# Side-chain swaps in a minibinder for a Clostridium DUF2577 protein

The target is a DUF2577 domain-containing protein from Clostridium.

Target sequence: MDDYRVGFAKMFNDRNNVDSPQFQIGKVVSLNPLKISISDGAAYFTEGQNLKVCETLKIMTGSIVINGESQTFSITRNLNVNDEVLCFPLNKKYFIAFDKV

Starting binder: SLLEAAEALKKLVEELEEAVNSGDYSPEVQHRFKSLKEVLEIIEEDLEEDEDLSEEDEKSVREILEYVKEKLQKIANQ

Co-folded model of the target and the binder:
Amino acid sequence: MDDYRVGFAKMFNDRNNVDSPQFQIGKVVSLNPLKISISDGAAYFTEGQNLKVCETLKIMTGSIVINGESQTFSITRNLNVNDEVLCFPLNKKYFIAFDKV
Amino acid sequence: SLLEAAEALKKLVEELEEAVNSGDYSPEVQHRFKSLKEVLEIIEEDLEEDEDLSEEDEKSVREILEYVKEKLQKIANQ
């Protein structure tokens, strides 16, 4: 069902309203530690300094049923330089990065 | 600000609820649910540590987070 995926992407693109940003698109500029740029390089946020990174950005988890029993899995989500991530300011010091576009 | 963060979380959770109510239980929706639960936990932790927030803003944030918790629990029970 692609309509629901389009809906999620559309809600992230609704930032075209002036003066009502709720979350921003950051671009990955380096890894290990994760570093993102905001506003085309106007600001940089680095994991462990001023960026909190949700574990769910790095790991996809889920469950699968085998013979009526639920089993869990986890898979590393690979981020690459120039990938886009969803983020927003948390407070005066930190941004949160929580998902991939 | 923390109020803006809570409002962003609220909007994301409402959109997740719409997807779930329309029957979308894809791996991506399941993953977003877990992501938003983690965001909630981070905002809650910061709320307890933030001493600069006005009493009015703190009340508003707590009301939003309570609403978000109820929505996430409802989604989890589906």

All structures and binding changes here come from a model's predictions of each interface, not from measurements.

## E28R and V39Y

Both swaps sit in the binder's second helix, where V39 rests against the target's F88 and F98, and E28 has no lasting contact. The mutant scores far below the parent sequence, and the model cannot place it reliably. Tyrosine may be too large for this hydrophobic spot, though E28R could also contribute.

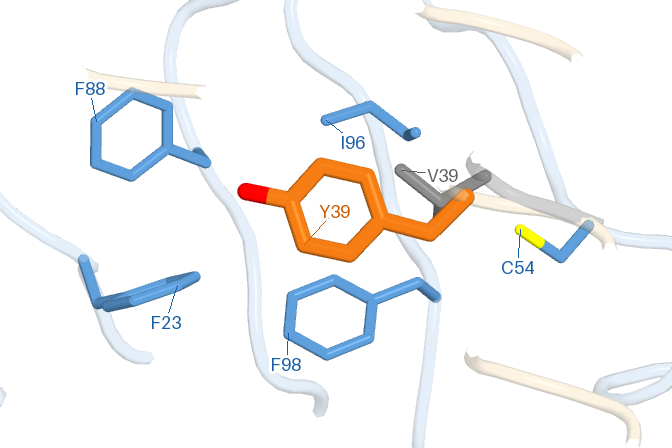
V39Y, with the old side chain in gray, the new one in orange, and target residues including F88 and F98 in blue. The close-ups each come from a single predicted structure, whose polar contacts are dashed; the text counts only contacts that most of the models share.

## K11T and A19L

In the binder's first helix, K11 grazes target D14 and Q22, while A19 stays off the interface. Predicted affinity is essentially unchanged, so the parent sequence stays. The threonine meets target F23, and a hydrogen bond from binder K34 to target T61 gives way to bonds from binder Q30 to target S63. These shifts may cancel out.

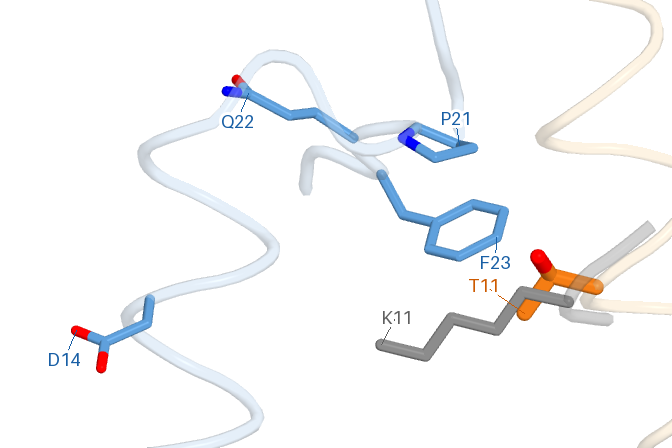
K11T beside target D14, P21, Q22 and F23.

## R32A, S35T and D46K

Along the second helix, R32 forms a salt bridge with target D99, and S35 hydrogen-bonds to target T56 and the F98 backbone. Binder D46 touches target L90 and bonds to N91. Predicted affinity decreases sharply, leaving no dependable binding mode. Disturbing several polar contacts at once is probably too much.

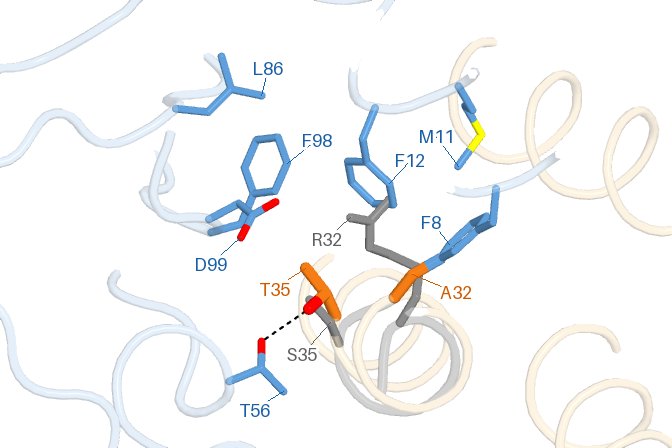
S35T and R32A near target T56, F98 and D99.

## A5V and K11Y

The binder's A5 tucks against target F88 and L90, and its K11 skims target D14 and Q22. This pair scores below the parent sequence, with its placement uncertain. Valine may crowd a space suited to alanine, but the tyrosine's effect cannot be separated.

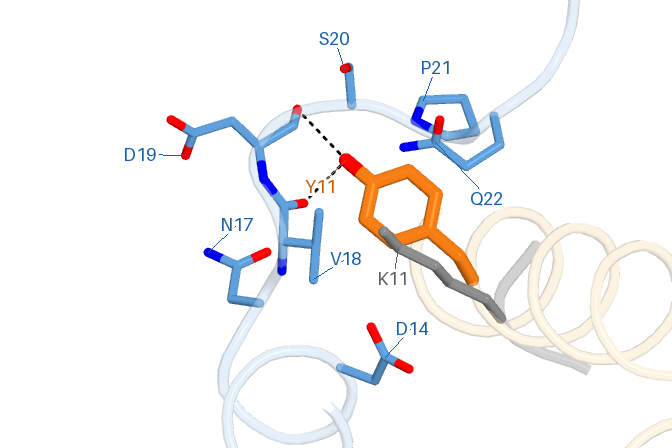
K11Y with target D14 and the stretch from N17 to Q22.

## E4S, V29M and S35P

Of these binder residues, only S35 engages the target steadily, at T56 and F98. The result is a large decrease in predicted affinity and no trustworthy complex. Proline is the natural suspect, since it removes the hydroxyl and tends to break helices.

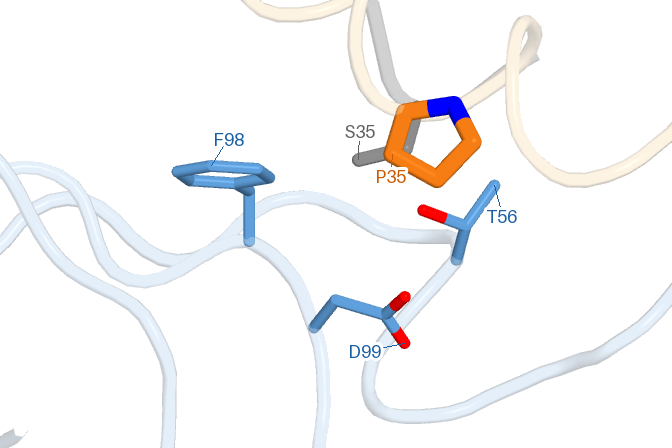
S35P next to target T56, F98 and D99.

## H31N, E38D and D52N

Binder H31 lies against target M60 and hydrogen-bonds to R77 and the T56 backbone. Binder E38 bonds to the backbone of target E55 and T56, while D52, in a binder loop, has no regular partner. Predicted affinity decreases, and the model is unsure where the binder goes. The shorter side chains at 31 and 38 may no longer reach their partners.

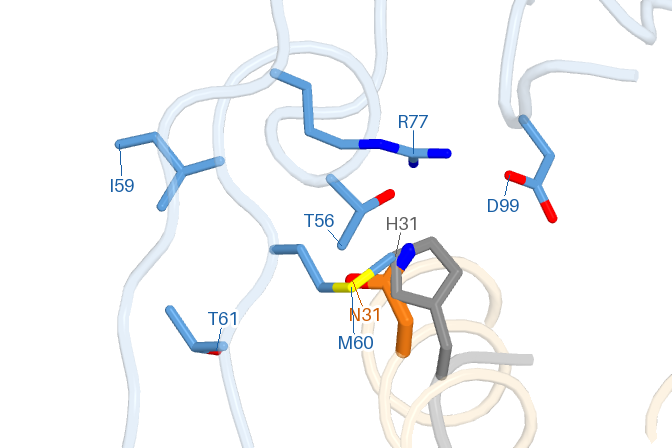
H31N among target T56, M60 and R77.

## S22M and S35K

Binder S22 makes no stable contact, whereas S35 has its hydrogen bonds to target T56 and F98. The mutant scores below the parent sequence and lacks a convincing docked position. Although the target's acidic D99 is nearby, burying a charge beside F98 may be costly.

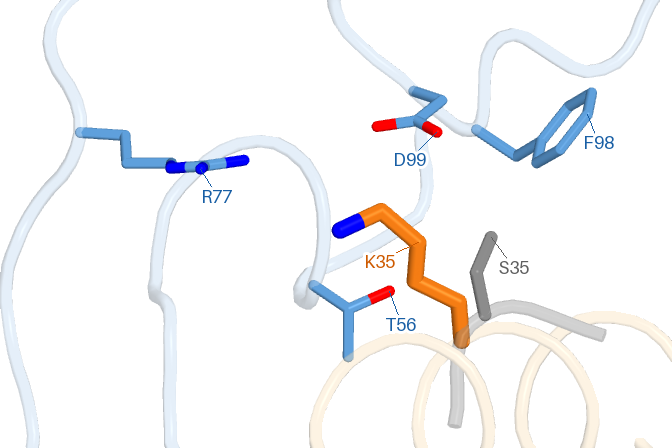
S35K with target T56, R77, F98 and D99.

## A5W and I42V

The binder's A5 sits against target F88 and L90, and its I42 against target I96. Predicted affinity decreases steeply, and no reliable arrangement emerges. Tryptophan probably overfills the alanine's space, in line with the A5V mutant, while shortening I42 may loosen its contact.

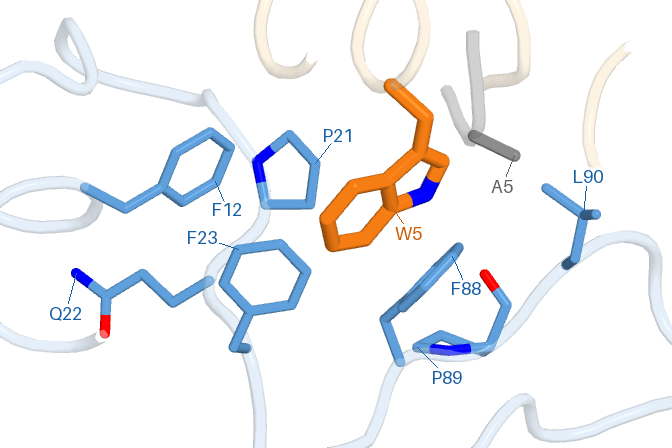
A5W near target F23, F88, P89 and L90.

## E7Y and S35M

Binder E7 brushes target Q22 from the first helix, and binder S35 bonds to target T56 and F98 from the second. This mutant scores far above the parent sequence and takes its place.

The methionine lies against target F8, F98 and D99, while the tyrosine only grazes P21. Binder A8, L12 and P27 also pick up target F23, F8 and F73, respectively, although binder R32 loses its salt bridge. Added hydrophobic contact plausibly outweighs the lost polar bonds, but neither swap is tested alone.

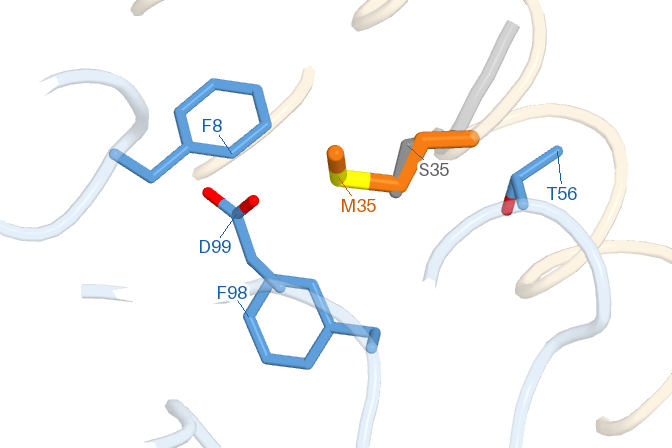
S35M among target F8, T56, F98 and D99.

## S1V, H31T and I43R

Binder S1 and I43 make only glancing contact around target L90, while binder H31 engages target T56, M60 and R77. Against the new parent sequence, predicted affinity decreases greatly, and the complex becomes uncertain. As with H31N, losing the histidine's reach and hydrogen bonds is a plausible cause.

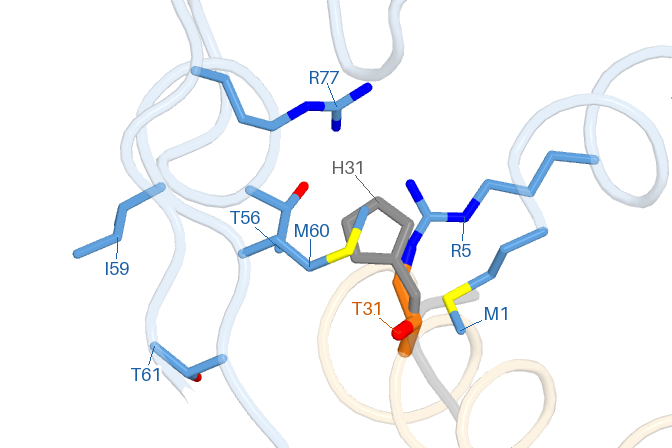
H31T with target T56, M60, T61 and R77.

## A8R and M35A

Binder A8 nestles against target P21, F23 and F88, and binder M35 against target F8, F98 and D99. The mutant scores about level with the parent sequence and is not kept. The arginine bonds to the backbone of target P21, the alanine touches T56, and binder R32 regains its salt bridge to target D99. These gains may offset the methionine's loss, or methionine may matter less than its contacts suggest.

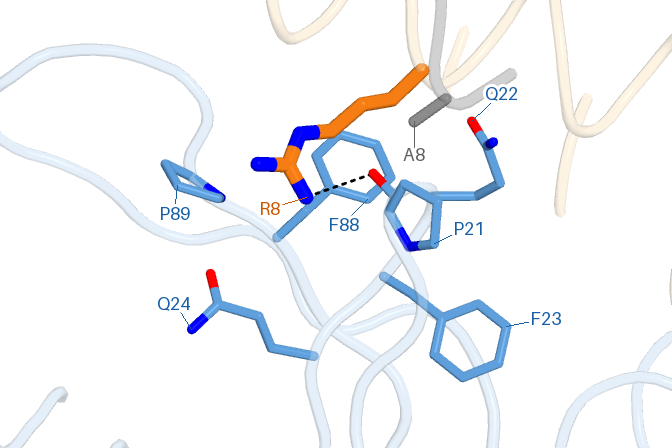
A8R beside target P21, Q22, F23 and F88.

## K11Q, L12I and Q30M

Binder K11 now bonds to target S20, L12 sits among target F8, F23 and F98, and Q30 bonds to the backbone of target S63. Together the swaps score far below the parent sequence.

The glutamine touches target M11 and the isoleucine keeps leucine's partners, but the methionine finds no steady contact. Binder R32, M35 and L36 all lose target F8. Both the missing hydrogen bond and altered packing around the isoleucine could be responsible.

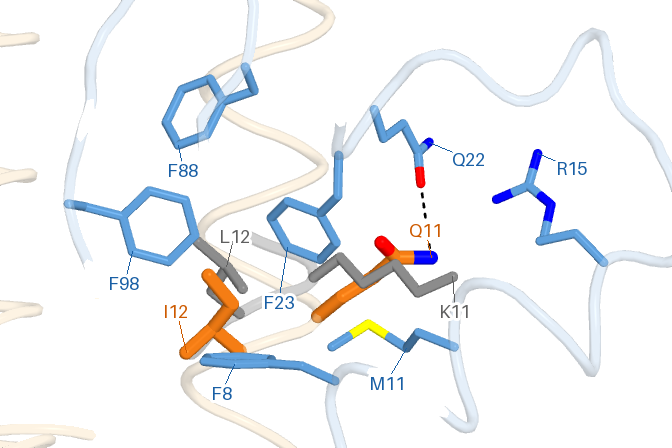
L12I and K11Q near target F8, M11, F23 and F98.

## R32Q and V39A

In the parent sequence, R32 leans on target G7 and F8, and V39 on target F88 and F98. A large decrease in predicted affinity follows, with no clear placement. Alanine may leave a gap beside the aromatic rings, although losing the arginine could matter too.

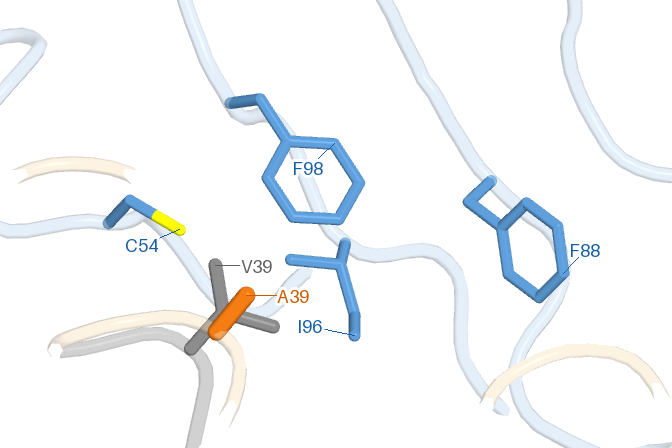
V39A with target C54, F88, I96 and F98.

## K34N and M35A

Binder K34 lies along target T61, and its neighbor M35 meets target F8, F98 and D99. Predicted affinity decreases. The asparagine bonds to target T61 and the alanine again touches T56, while binder L36 loses target F8. Since M35A is tolerated alongside A8R, either K34N carries a cost or A8R compensates for the smaller side chain.

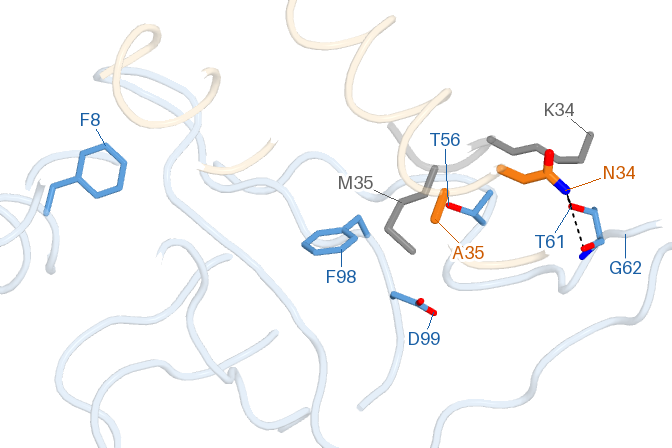
M35A and K34N near target F8, T56, T61 and F98.

## E4S, P27F and V39I

Binder E4 has no steady partner, P27 touches only target F73, and V39 contacts target F88 and F98. Predicted affinity increases, and all three swaps enter the parent sequence.

The phenylalanine spreads across the target's strands at M60, T61, G62, F73 and I75. The isoleucine keeps valine's partners, and the serine makes only faint contact. Covering that largely hydrophobic strand surface looks like the main gain, though this mutant does not isolate it.

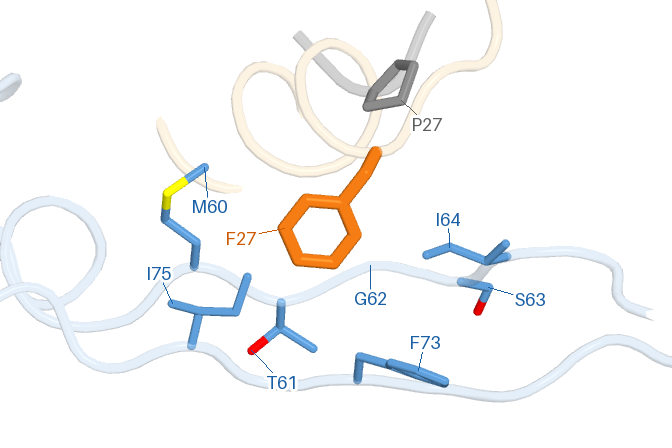
P27F with target M60, T61, G62, F73 and I75.

## Y7E, L12I and F27P

Binder Y7 skims target D19 and P21, L12 contacts target F8, F23 and F98, and F27 covers the target's strands. This combination scores far below the parent sequence. Proline retains only target F73, and the isoleucine trades target F8 and F98 for F12. Reduced hydrophobic contact at both sites probably contributes.

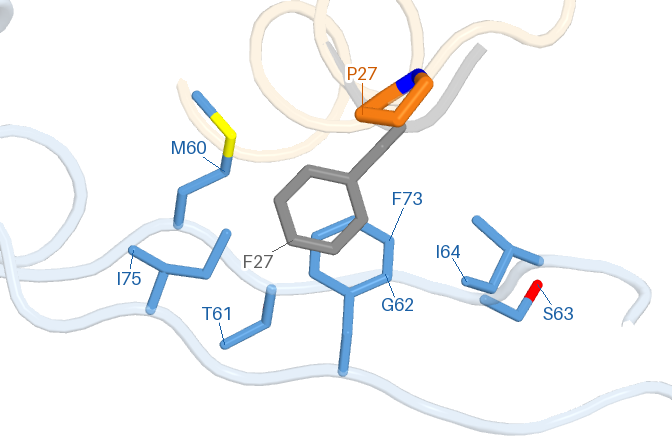
F27P beside target M60, G62, F73 and I75.

## M35E and I42Y

Binder M35 rests on target F98 and D99, and binder I42 on target L90 and I96. Predicted affinity decreases sharply. The tyrosine reaches target K52, V53 and C54 and bonds to the V53 backbone, but the glutamate sits close to the negatively charged D99. Repulsion is a likely cause, though the tyrosine's bulk may add a cost.

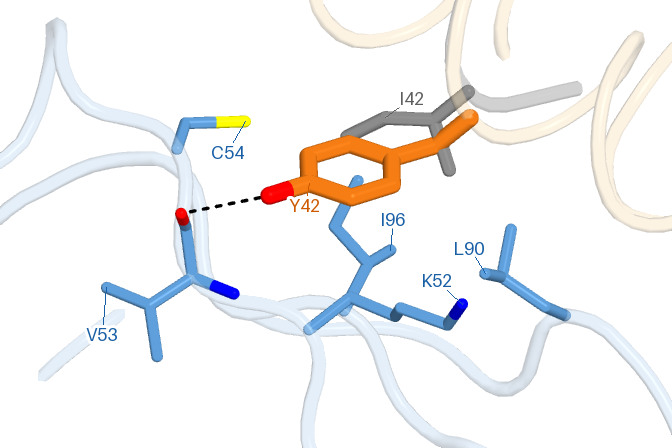
I42Y among target K52, V53, C54, L90 and I96.

## Y25R and D50E

Both residues lie in binder loops, without lasting target contact. The mutant scores above the parent sequence, and both swaps are kept. The arginine still has no partner, and the glutamate just brushes target N91. Elsewhere, binder E28 gains a salt bridge with target R5, and binder Y7 meets target S20. The swapped residues' own contacts do not explain the gain, which may be indirect.

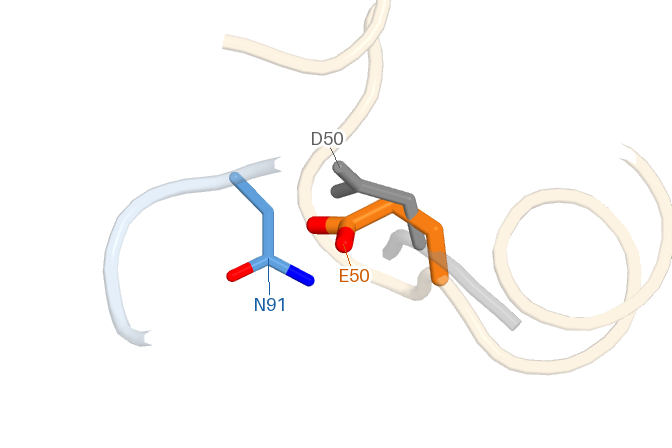
D50E near target N91.

## A8K and Q30Y

Binder A8 fits against target P21, F23 and F88, while binder Q30 lies along target G62 and S63, bonding to the latter's backbone. Predicted affinity decreases by a wide margin. The lysine keeps alanine's partners, but the tyrosine loses the backbone bond, and binder Y7 leaves the target's D19–P21 loop. Because A8R is tolerated earlier and Q30M also loses that bond, position 30 is the likelier cause.

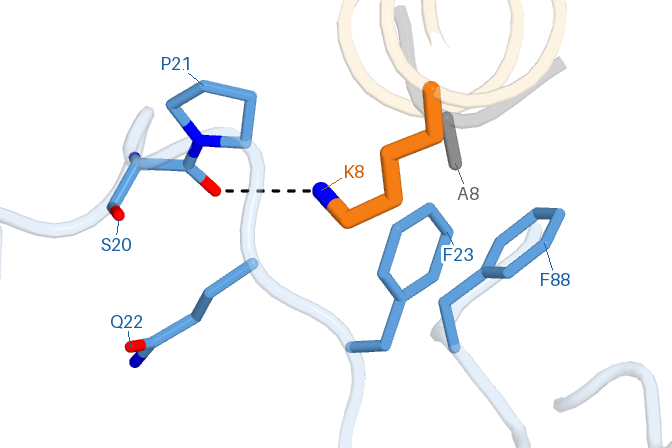
A8K with target S20, P21, Q22, F23 and F88.

## The final design: E4S, E7Y, Y25R, P27F, S35M, V39I and D50E

The best design overall is the Y25R and D50E mutant, which inherits the other five swaps. It scores far above the starting binder, and its interface is modelled with confidence.

Final sequence: SLLSAAYALKKLVEELEEAVNSGDRSFEVQHRFKMLKEILEIIEEDLEEEEDLSEEDEKSVREILEYVKEKLQKIANQ

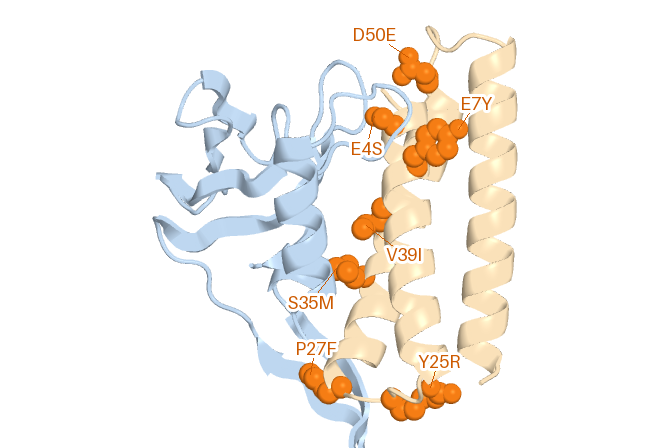
The final complex, with the target in pale blue, the binder in pale orange, and side chains that differ from the start as orange spheres.

## What this target wants from a binder

Every mutant combines swaps, so preferences at single positions are inferences. The predictions favor a well-fitted hydrophobic face against target F8, F23, F88, L90, I96 and F98. On the binder, that means a small residue at 5, leucine at 12, valine or isoleucine at 39, and isoleucine at 42. Methionine suits 35, although alanine there is tolerated when arginine replaces alanine at 8. Aromatic residues appear to extend the interface, with phenylalanine at 27 over target M60, F73 and I75, and tyrosine at 7 along the target's D19–P21 loop.

The predictions also favor keeping the binder's polar contacts: Q30 with the backbone of target S63, H31 with target R77, E38 with target E55 and T56, and D46 with target N91.

They disfavor designs with added bulk at binder position 5, isoleucine at 12, tyrosine or alanine at 39, or proline or a charge at 35. The same goes for designs that shorten the side chains at 31 and 38 or give up the hydrogen bond at 30.